Side-chain substitutions in a minibinder against a rubrerythrin domain

The site on this rubrerythrin diiron-binding domain-containing protein from Erysipelotrichales poses a problem of mixed chemistry. It is a largely helical surface where leucines, alanines and tyrosines lie among acidic, basic and polar side chains, so a binder has to cover nonpolar surface without stranding charges away from water. Every structure and binding outcome here is a computer prediction, and none has been measured.

Target sequence: MNREQLQSYIYTEKLLAQLYRQAAAMATLQSERQVLLAFARDAEQNANYLNHFYREEFGTNFDPMIPEGNIQGTYRDLLNEIQKQELASYLELRKLTYNQGNIELRETIRAITDVKLGHILTLLAIVTNMNTPGEERTQKFFK

Starting binder, 65 residues: MTNLEKLRKLVSAPDDDLADGAEEFVKFAISSGSESDSAEDFAEFARLAGAIARRFRAKKDRYLR

The predicted pose of the binder on its target:
């Protein structure tokens, strides 16, 4: 994995963490807010794991400035954007596992991509529940 | 088979099959949208999605501890 690729993946996880925190701030259901905050923590942790390999290869962390986003659109629009970015990042990271001879890095990427699948699936469930007309969403959604 | 039925089967899959099945489900579901329109179906969908997500996180935590 070259330097620019690893920087891009670290940047993406840190950006996702920020986007999840913004989505949590927009969430009206406490259960959704807590899940989105947990996903923000997952994304920060994923960035930290990738920075471990960045440090080993390049001798320093990659700690980019993540700009505060201007939210345009609804909570649903933001969740859909996060889902798109998660899926795009997932597909790129998964490609790297096919050619990665470093077993530790390959298994770390696999673990990261599995968690990202869980995020994408959960975001789909949240967005789908928004389509339920007139019914109150359950607090047990994210137990 | 409905999306809910697919998730019910997927939540019980072995670890090696879980990730591949989840990827296939996500790719299909994003392109085709939701098939459910009841609060009970949404709650069950959400519960199964959460269970799968927690299983992935637990596996990661064991490996990357």
């Amino acid at each position: 994995m070259n330097r620019e690729q690893l920087q891009s993946y670290i940047y993406t996880e840190k950006l996702l963490a920020q986007l999840y925190r913004q989505a949590a701030a927009m969430a009206t259901l406490q259960s959704e807010r807590q899940v989105l905050l947990a996903f923000a923590r997952d994304a920060e942790q994923n960035a930290n794991y990738l920075n471990h390999f960045y440090r080993e290869e390049f001798g320093t962390n990659f700690d980019p400035m993540i700009p505060e986003g201007n939210i345009q659109g609804t909570y649903r629009d933001l969740l859909n954007e996060i889902q798109k970015q998660e899926l795009a990042s997932y597909l790129e990271l998964r490609k790297l596992t096919y050619n990665q001879g470093n077993i530790e890095l390959r298994e770390t990427i696999r673990a990261i991509t599995d968690v990202k699948l869980g995020h994408i699936l959960t975001l789909l469930a949240i967005v789908t529940n928004m389509n339920t007309p007139g019914e109150e969403r359950t607090q047990k959604f994210f137990k | 088979m409905t999306n809910l039925e697919k998730l019910r089967k997927l939540v019980s899959a072995p670890d090696d099959d879980l990730a591949d099945g989840a990827e296939e489900f996500v790719k299909f579901a994003i392109s085709s949208g939701s098939e459910s329109d009841s609060a009970e179906d949404f709650a069950e969908f959400a519960r199964l999605a959460g269970a799968i997500a927690r299983r992935f996180r637990a596996k990661k935590d064991r490996y990357l501890r």

The binder starts with its second and third helices against the target. Its F25, V26, A49 and I52 gather around target L121, while F45 covers target L124, A125 and T128. Further along helix 3, binder F56 and K59 meet target D114, and K60 and L64 reach target Y49 and A111. Each mutant is made from the running best, initially this design, and compared with it. Substitutions always refer to the binder.

1. Mutant A53->S, F56->A, L64->V has greatly diminished predicted binding. In the start, these helix 3 residues rest on target G118, on D114, and on Y49, T108 and A111, respectively. The mutant cannot be placed reliably on the target. Shrinking two large nonpolar side chains plausibly removes needed packing, but the three effects cannot be separated, and the start remains the running best.

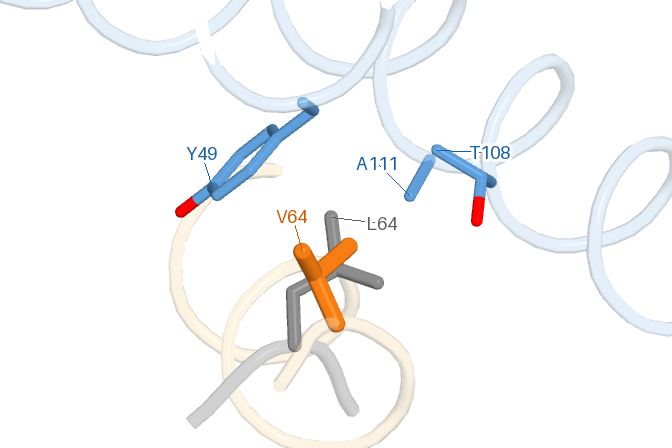
L64->V is shown beside target Y49, T108 and A111, with the old side chain gray, the new one orange and target residues blue. Only one of the repeated predictions is pictured each time, with dashes for its possible hydrogen bonds; only those that persist from model to model count as bonds in the text.

2. The binding prediction for A46->E is essentially no change. This helix 3 alanine touches target F141, whereas the glutamate lies against target I126 and hydrogen bonds to N129. It also approaches the like charge of target E32, and binder D20 loses its salt bridge to target R94. The gains and costs may simply cancel. The substitution is not kept.

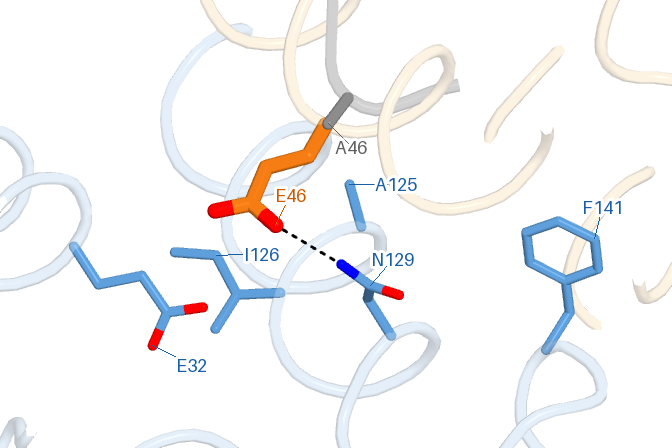
A46->E is shown with target E32, I126, N129 and F141.

3. The modelled interaction between the target and the E23->Q, K60->F, L64->R variant suffers badly. On helix 2, Q23 keeps a hydrogen bond to target Y90 but trades the R94 salt bridge for a hydrogen bond. F60 preserves the lysine's packing while losing its polar links to target D42 and Q45, and R64 holds only target Y49, giving up T108 and A111. Lost charge pairing and poorer nonpolar fit could both contribute. None is kept.

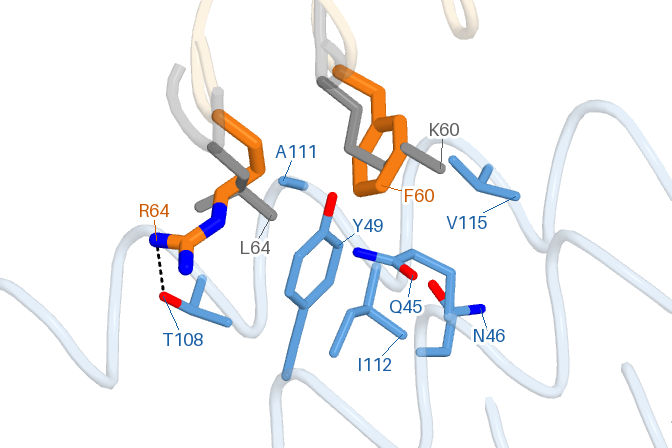
K60->F and L64->R are shown with target Q45, Y49, T108, A111 and V115.

4. With A22->E, F56->W and K59->R applied, binding is expected to be sharply reduced. Beforehand, A22 on helix 2 just grazes target L117, and F56 and K59 share target D114, through packing and a salt bridge respectively. No dependable bound arrangement emerges for the mutant. An acid beside a leucine, or extra bulk around D114, might be responsible. The start stays in place.

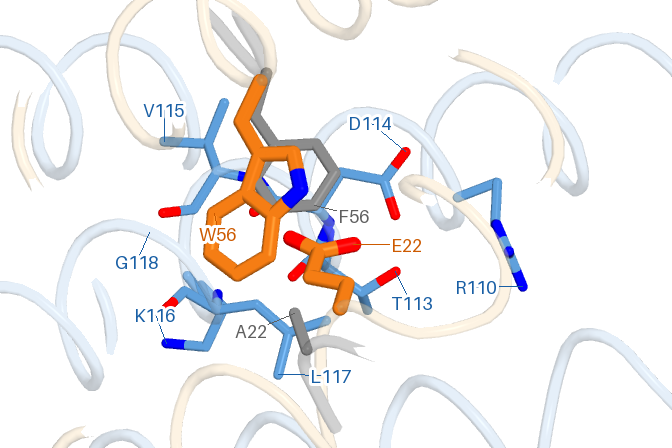
F56->W and A22->E are laid onto the earlier design's pose, near target D114, V115, L117 and G118.

5. Mutant F45->W, L64->V shows much weaker computed binding. F45 spans target L124, A125 and T128, but the larger tryptophan retains only T128. The shorter V64 likewise keeps target Y49 and loses T108 and A111. Binder I30 picks up target L124, while L7 leaves target L121. Thinner packing at two separate places along helix 3 is a likely explanation, and the pair is dropped.

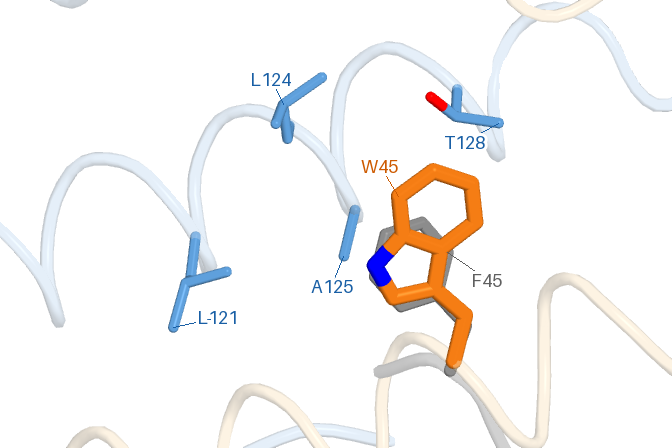
F45->W is shown with target L121, L124, A125 and T128.

6. The call for R47->E is little or no change in predicted binding. Neither side chain makes a lasting contact with the target from this helix 3 position, which probably explains why a full charge reversal is tolerated. The contacts of binder D20 with target R94 and of binder F42 with target N129 lapse without evident cost. The running best keeps its arginine.

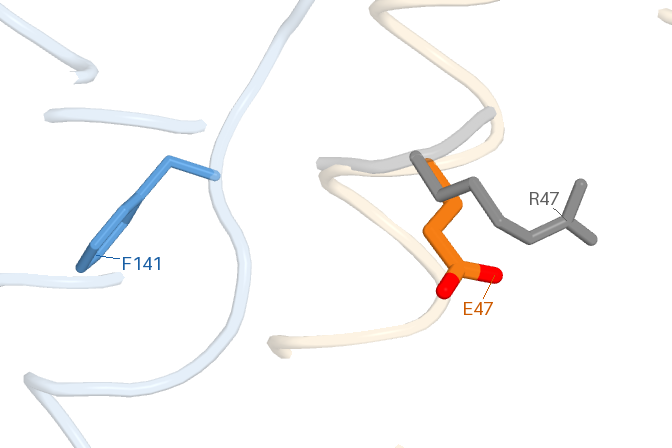
R47->E is shown with target F141.

7. The predicted interaction between the target and the I52->Y variant suffers severely. I52 on helix 3 belongs to the nonpolar cluster around target L121, and with tyrosine there the complex has no trustworthy geometry. This time a single substitution is responsible. I suspect that a long, rigid ring ending in a hydroxyl cannot fit where the compact isoleucine sits. I52 stays.

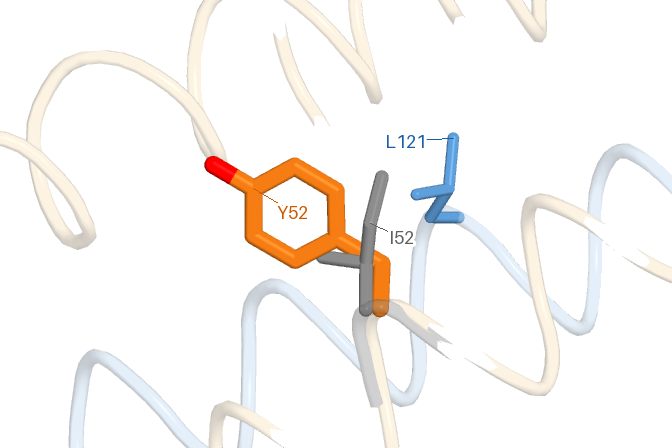
I52->Y is laid onto the earlier design's pose beside target L121.

8. With D37->L applied, binding is predicted to be enhanced. The aspartate, in the loop between helices 2 and 3, has no stable partner on the target, whereas leucine settles against target T128. Threonine offers a methyl group as well as a hydroxyl, so the leucine probably extends the nonpolar contact that binder F42 and F45 already make there. Binder K60 slips off target Y49, but the mutant still becomes the running best.

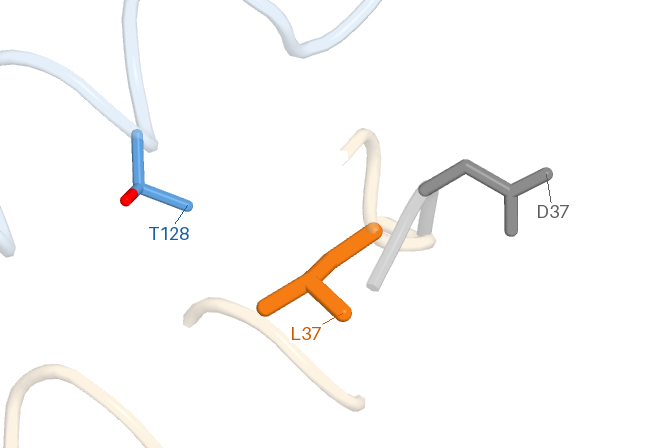
D37->L is shown with target T128.

9. Mutant A43->L, L64->M leaves predicted binding roughly preserved. On helix 3, L43 reaches target T138, where alanine had no regular contact, while binder A39 loses target E136. M64 keeps the leucine's partners, target Y49, T108 and A111, which neither valine nor arginine managed. This suggests that position 64 suits a nonpolar side chain with enough reach. The D37->L design remains the running best.

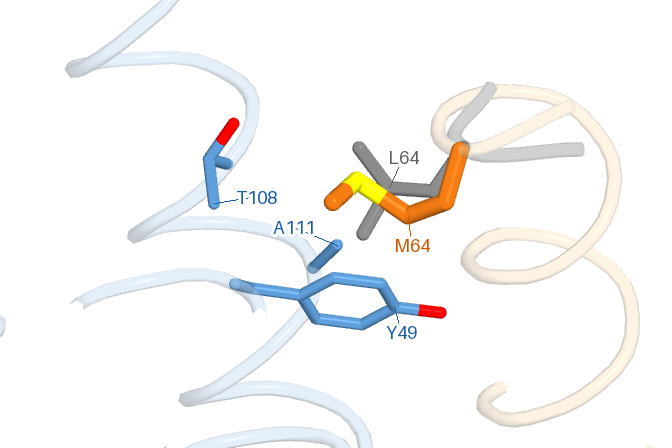
L64->M is shown with target Y49, T108 and A111.

10. The binding prediction for A19->F with K59->L is a large loss. A19 on helix 2 only skims target Y90, D114 and L117, and phenylalanine there presses against D114. Meanwhile L59 gives up the lysine's salt bridge and hardly reaches that aspartate. The target carboxylate thus gains a greasy neighbour as it loses a countercharge, which is probably unfavorable. Neither substitution is carried forward.

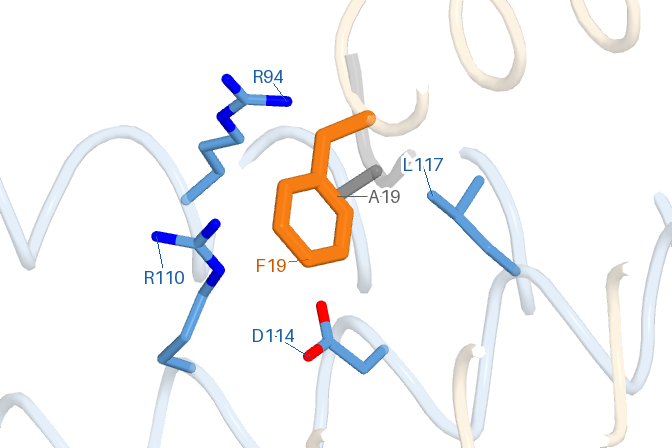
A19->F is shown with target R94, R110, D114 and L117.

11. The computed interaction between the target and the A19->I, S34->W variant suffers. I19 again brings nonpolar bulk against target D114, although binder K59 is still present. In the loop, S34 had been hydrogen bonding to target N131, and tryptophan exchanges that bond for contact with target L124. Either change could cost more in polar interactions than it returns in packing, and both are set aside.

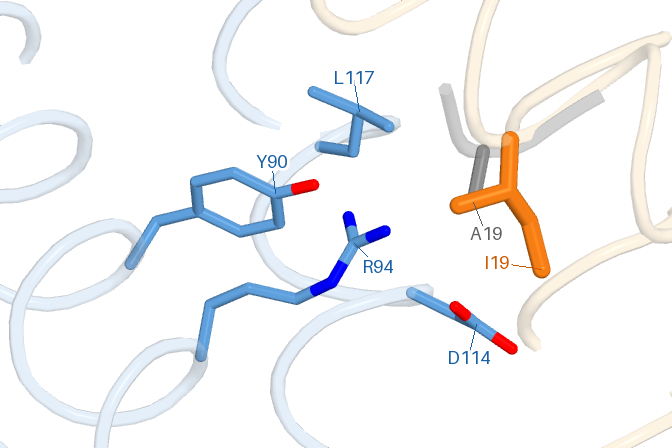
A19->I is shown with target Y90, R94, D114 and L117.

12. With A19->L, V26->L and A39->L applied, binding is expected to fall steeply. In the running best, A19 sits at the fringe of target D114, V26 on helix 2 nestles against target I120 and L121, and A39 on helix 3 touches target E136. The mutant's placement is too uncertain to read new contacts from. Crowding is a reasonable guess, since all three side chains grow. The running best is unchanged.

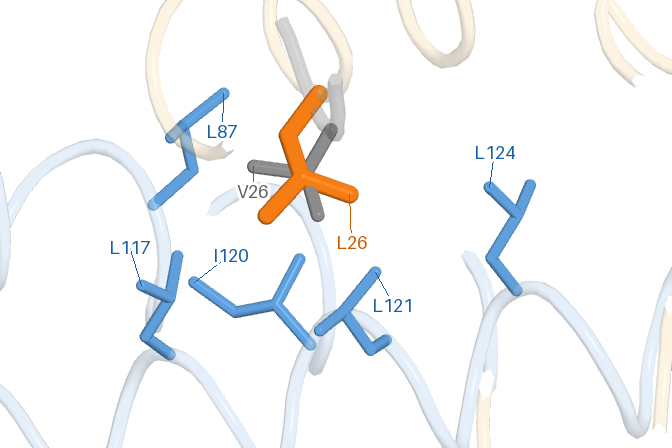
V26->L is shown with target L87, L117, I120, L121 and L124.

13. Mutant K27->W, A53->S has diminished predicted binding. On helix 2, W27 lies against target L87 and L91, where lysine only brushed L87, and S53 keeps the alanine's contact with target G118. Smaller rearrangements run both ways: binder F56, for example, gains target V115 and loses L117. The contacts do not clearly explain the decline, and the mutant is not kept.

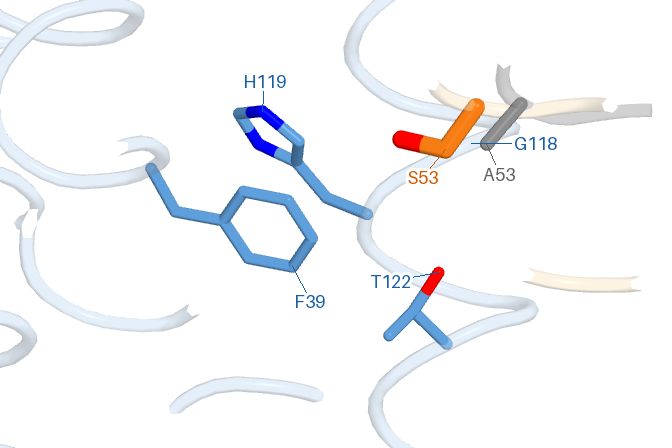
A53->S is shown with target F39, G118, H119 and T122.

14. The call for E23->R with A53->R is a gain in predicted binding. R23 gives up the hydrogen bond to target Y90 and the salt bridge to R94, lying instead along Y90 and L117. R53 still touches target G118, but also reaches F39 and hydrogen bonds to T122. Arginine's long stem and polar tip seem well matched to the open space beside a glycine, although neither substitution is tested alone. Both join L37 in the running best.

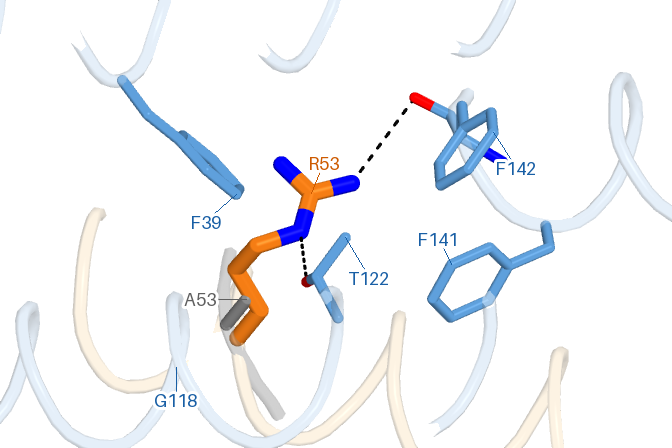
A53->R is shown with target F39, G118 and T122.

15. The modelled interaction between the target and the R23->E, R53->W, F56->L variant suffers greatly. E23 restores the salt bridge to target R94. W53 covers target A38, F39 and G118 and hydrogen bonds to D42 in place of T122, while L56 keeps target D114 but loses V115. Further away, binder K27, A29 and L37 come off target L87, L124 and T128, respectively. Locally reasonable contacts may therefore come with a poorer seating of the whole binder. None is adopted.

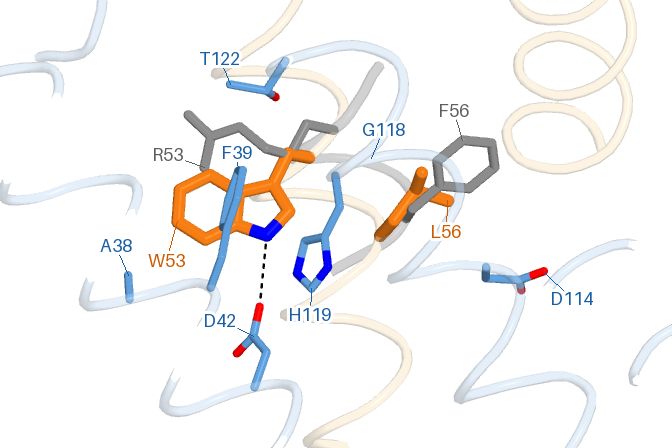
R53->W and F56->L are shown with target A38, F39, D42, D114, G118 and T122.

16. With R47->L, I52->Y and K60->V applied, predicted binding is drastically reduced. R47 has only a glancing contact with target F141, but I52 rests on target L121, and K60 lies across target A111 and V115 while hydrogen bonding to Q45. The mutant yields no credible bound structure. Tyrosine at 52 is the leading suspect, given its effect alone in mutant 7, though shortening K60 may add to the damage. The running best stands.

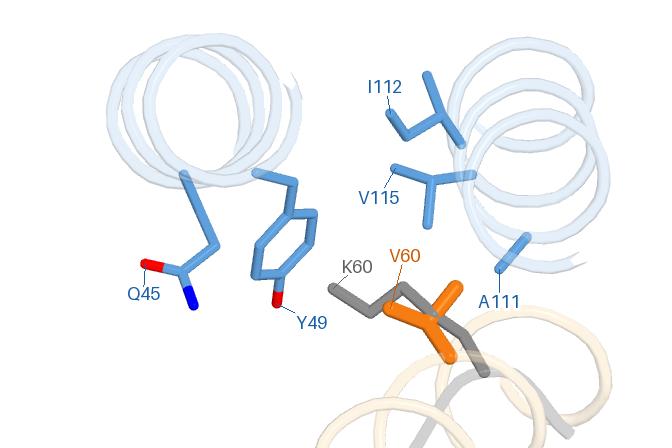
K60->V is shown with target Q45, Y49, A111 and V115.

17. Mutant F42->R, R54->M, Y63->R has enhanced predicted binding. All three positions are on helix 3. Y63 merely leans on target E107, whereas R63 forms salt bridges to E107 and D114 and lies against A111 and R110, despite the latter's like charge. R42 replaces the phenylalanine's broad packing with a hydrogen-bonded contact to target N129, and M54 loses the arginine's hold on the backbone of target K143. The new salt bridges are an attractive explanation, but the gain belongs to the three together, and all are carried forward.

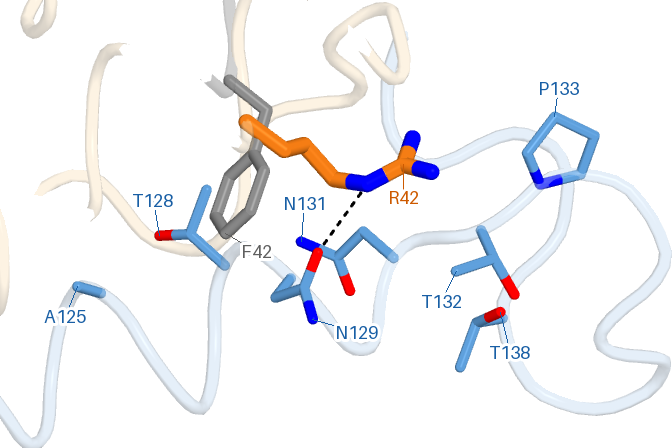
F42->R is shown with target A125, T128, N129 and T132.

The best design overall is mutant 17, which differs from the start by E23->R, D37->L, F42->R, A53->R, R54->M and Y63->R. Its predicted binding ranks far above that of the start, and its interface is modelled with confidence.

Final sequence: MTNLEKLRKLVSAPDDDLADGAREFVKFAISSGSESLSAEDRAEFARLAGAIRMRFRAKKDRRLR

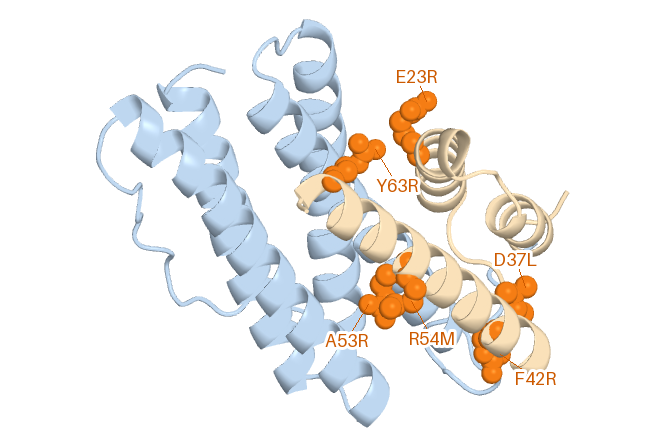
The whole final complex is shown with the target pale blue, the binder pale orange and the side chains that differ from the start as orange spheres.

What the predictions favor against this target is, first, a closely fitted nonpolar centre. Binder A22, F25, V26, A29, F45, A49 and I52 cover target L117, I120, L121, L124 and A125, and leucine at loop position 37 extends that cover to T128, the only gain traced to a single substitution. More bulk in the centre looks risky: tyrosine at 52 is disfavored by itself, while leucine at 26 and tryptophan at 45 appear only in unfavorable combinations. On similarly combined evidence, the predictions favor keeping phenylalanine at 56, alanine at 19, and leucine or methionine at 64.

Around that centre, they favor long basic side chains that can both pack and make polar contacts: arginine at 53 by target F39 and G118, at 57 by D42, and at 63 between E107 and D114, with lysine at 59 by D114 and at 60 across A111 and V115. Positions 46 and 47 each tolerate glutamate, and a salt bridge to target R94 appears dispensable, with arginine at 23 lying along target Y90 and L91 instead. The changes to avoid, by these predictions, are crowding target L121, adding nonpolar bulk beside target D114, and replacing binder K59 or K60 with hydrophobic residues.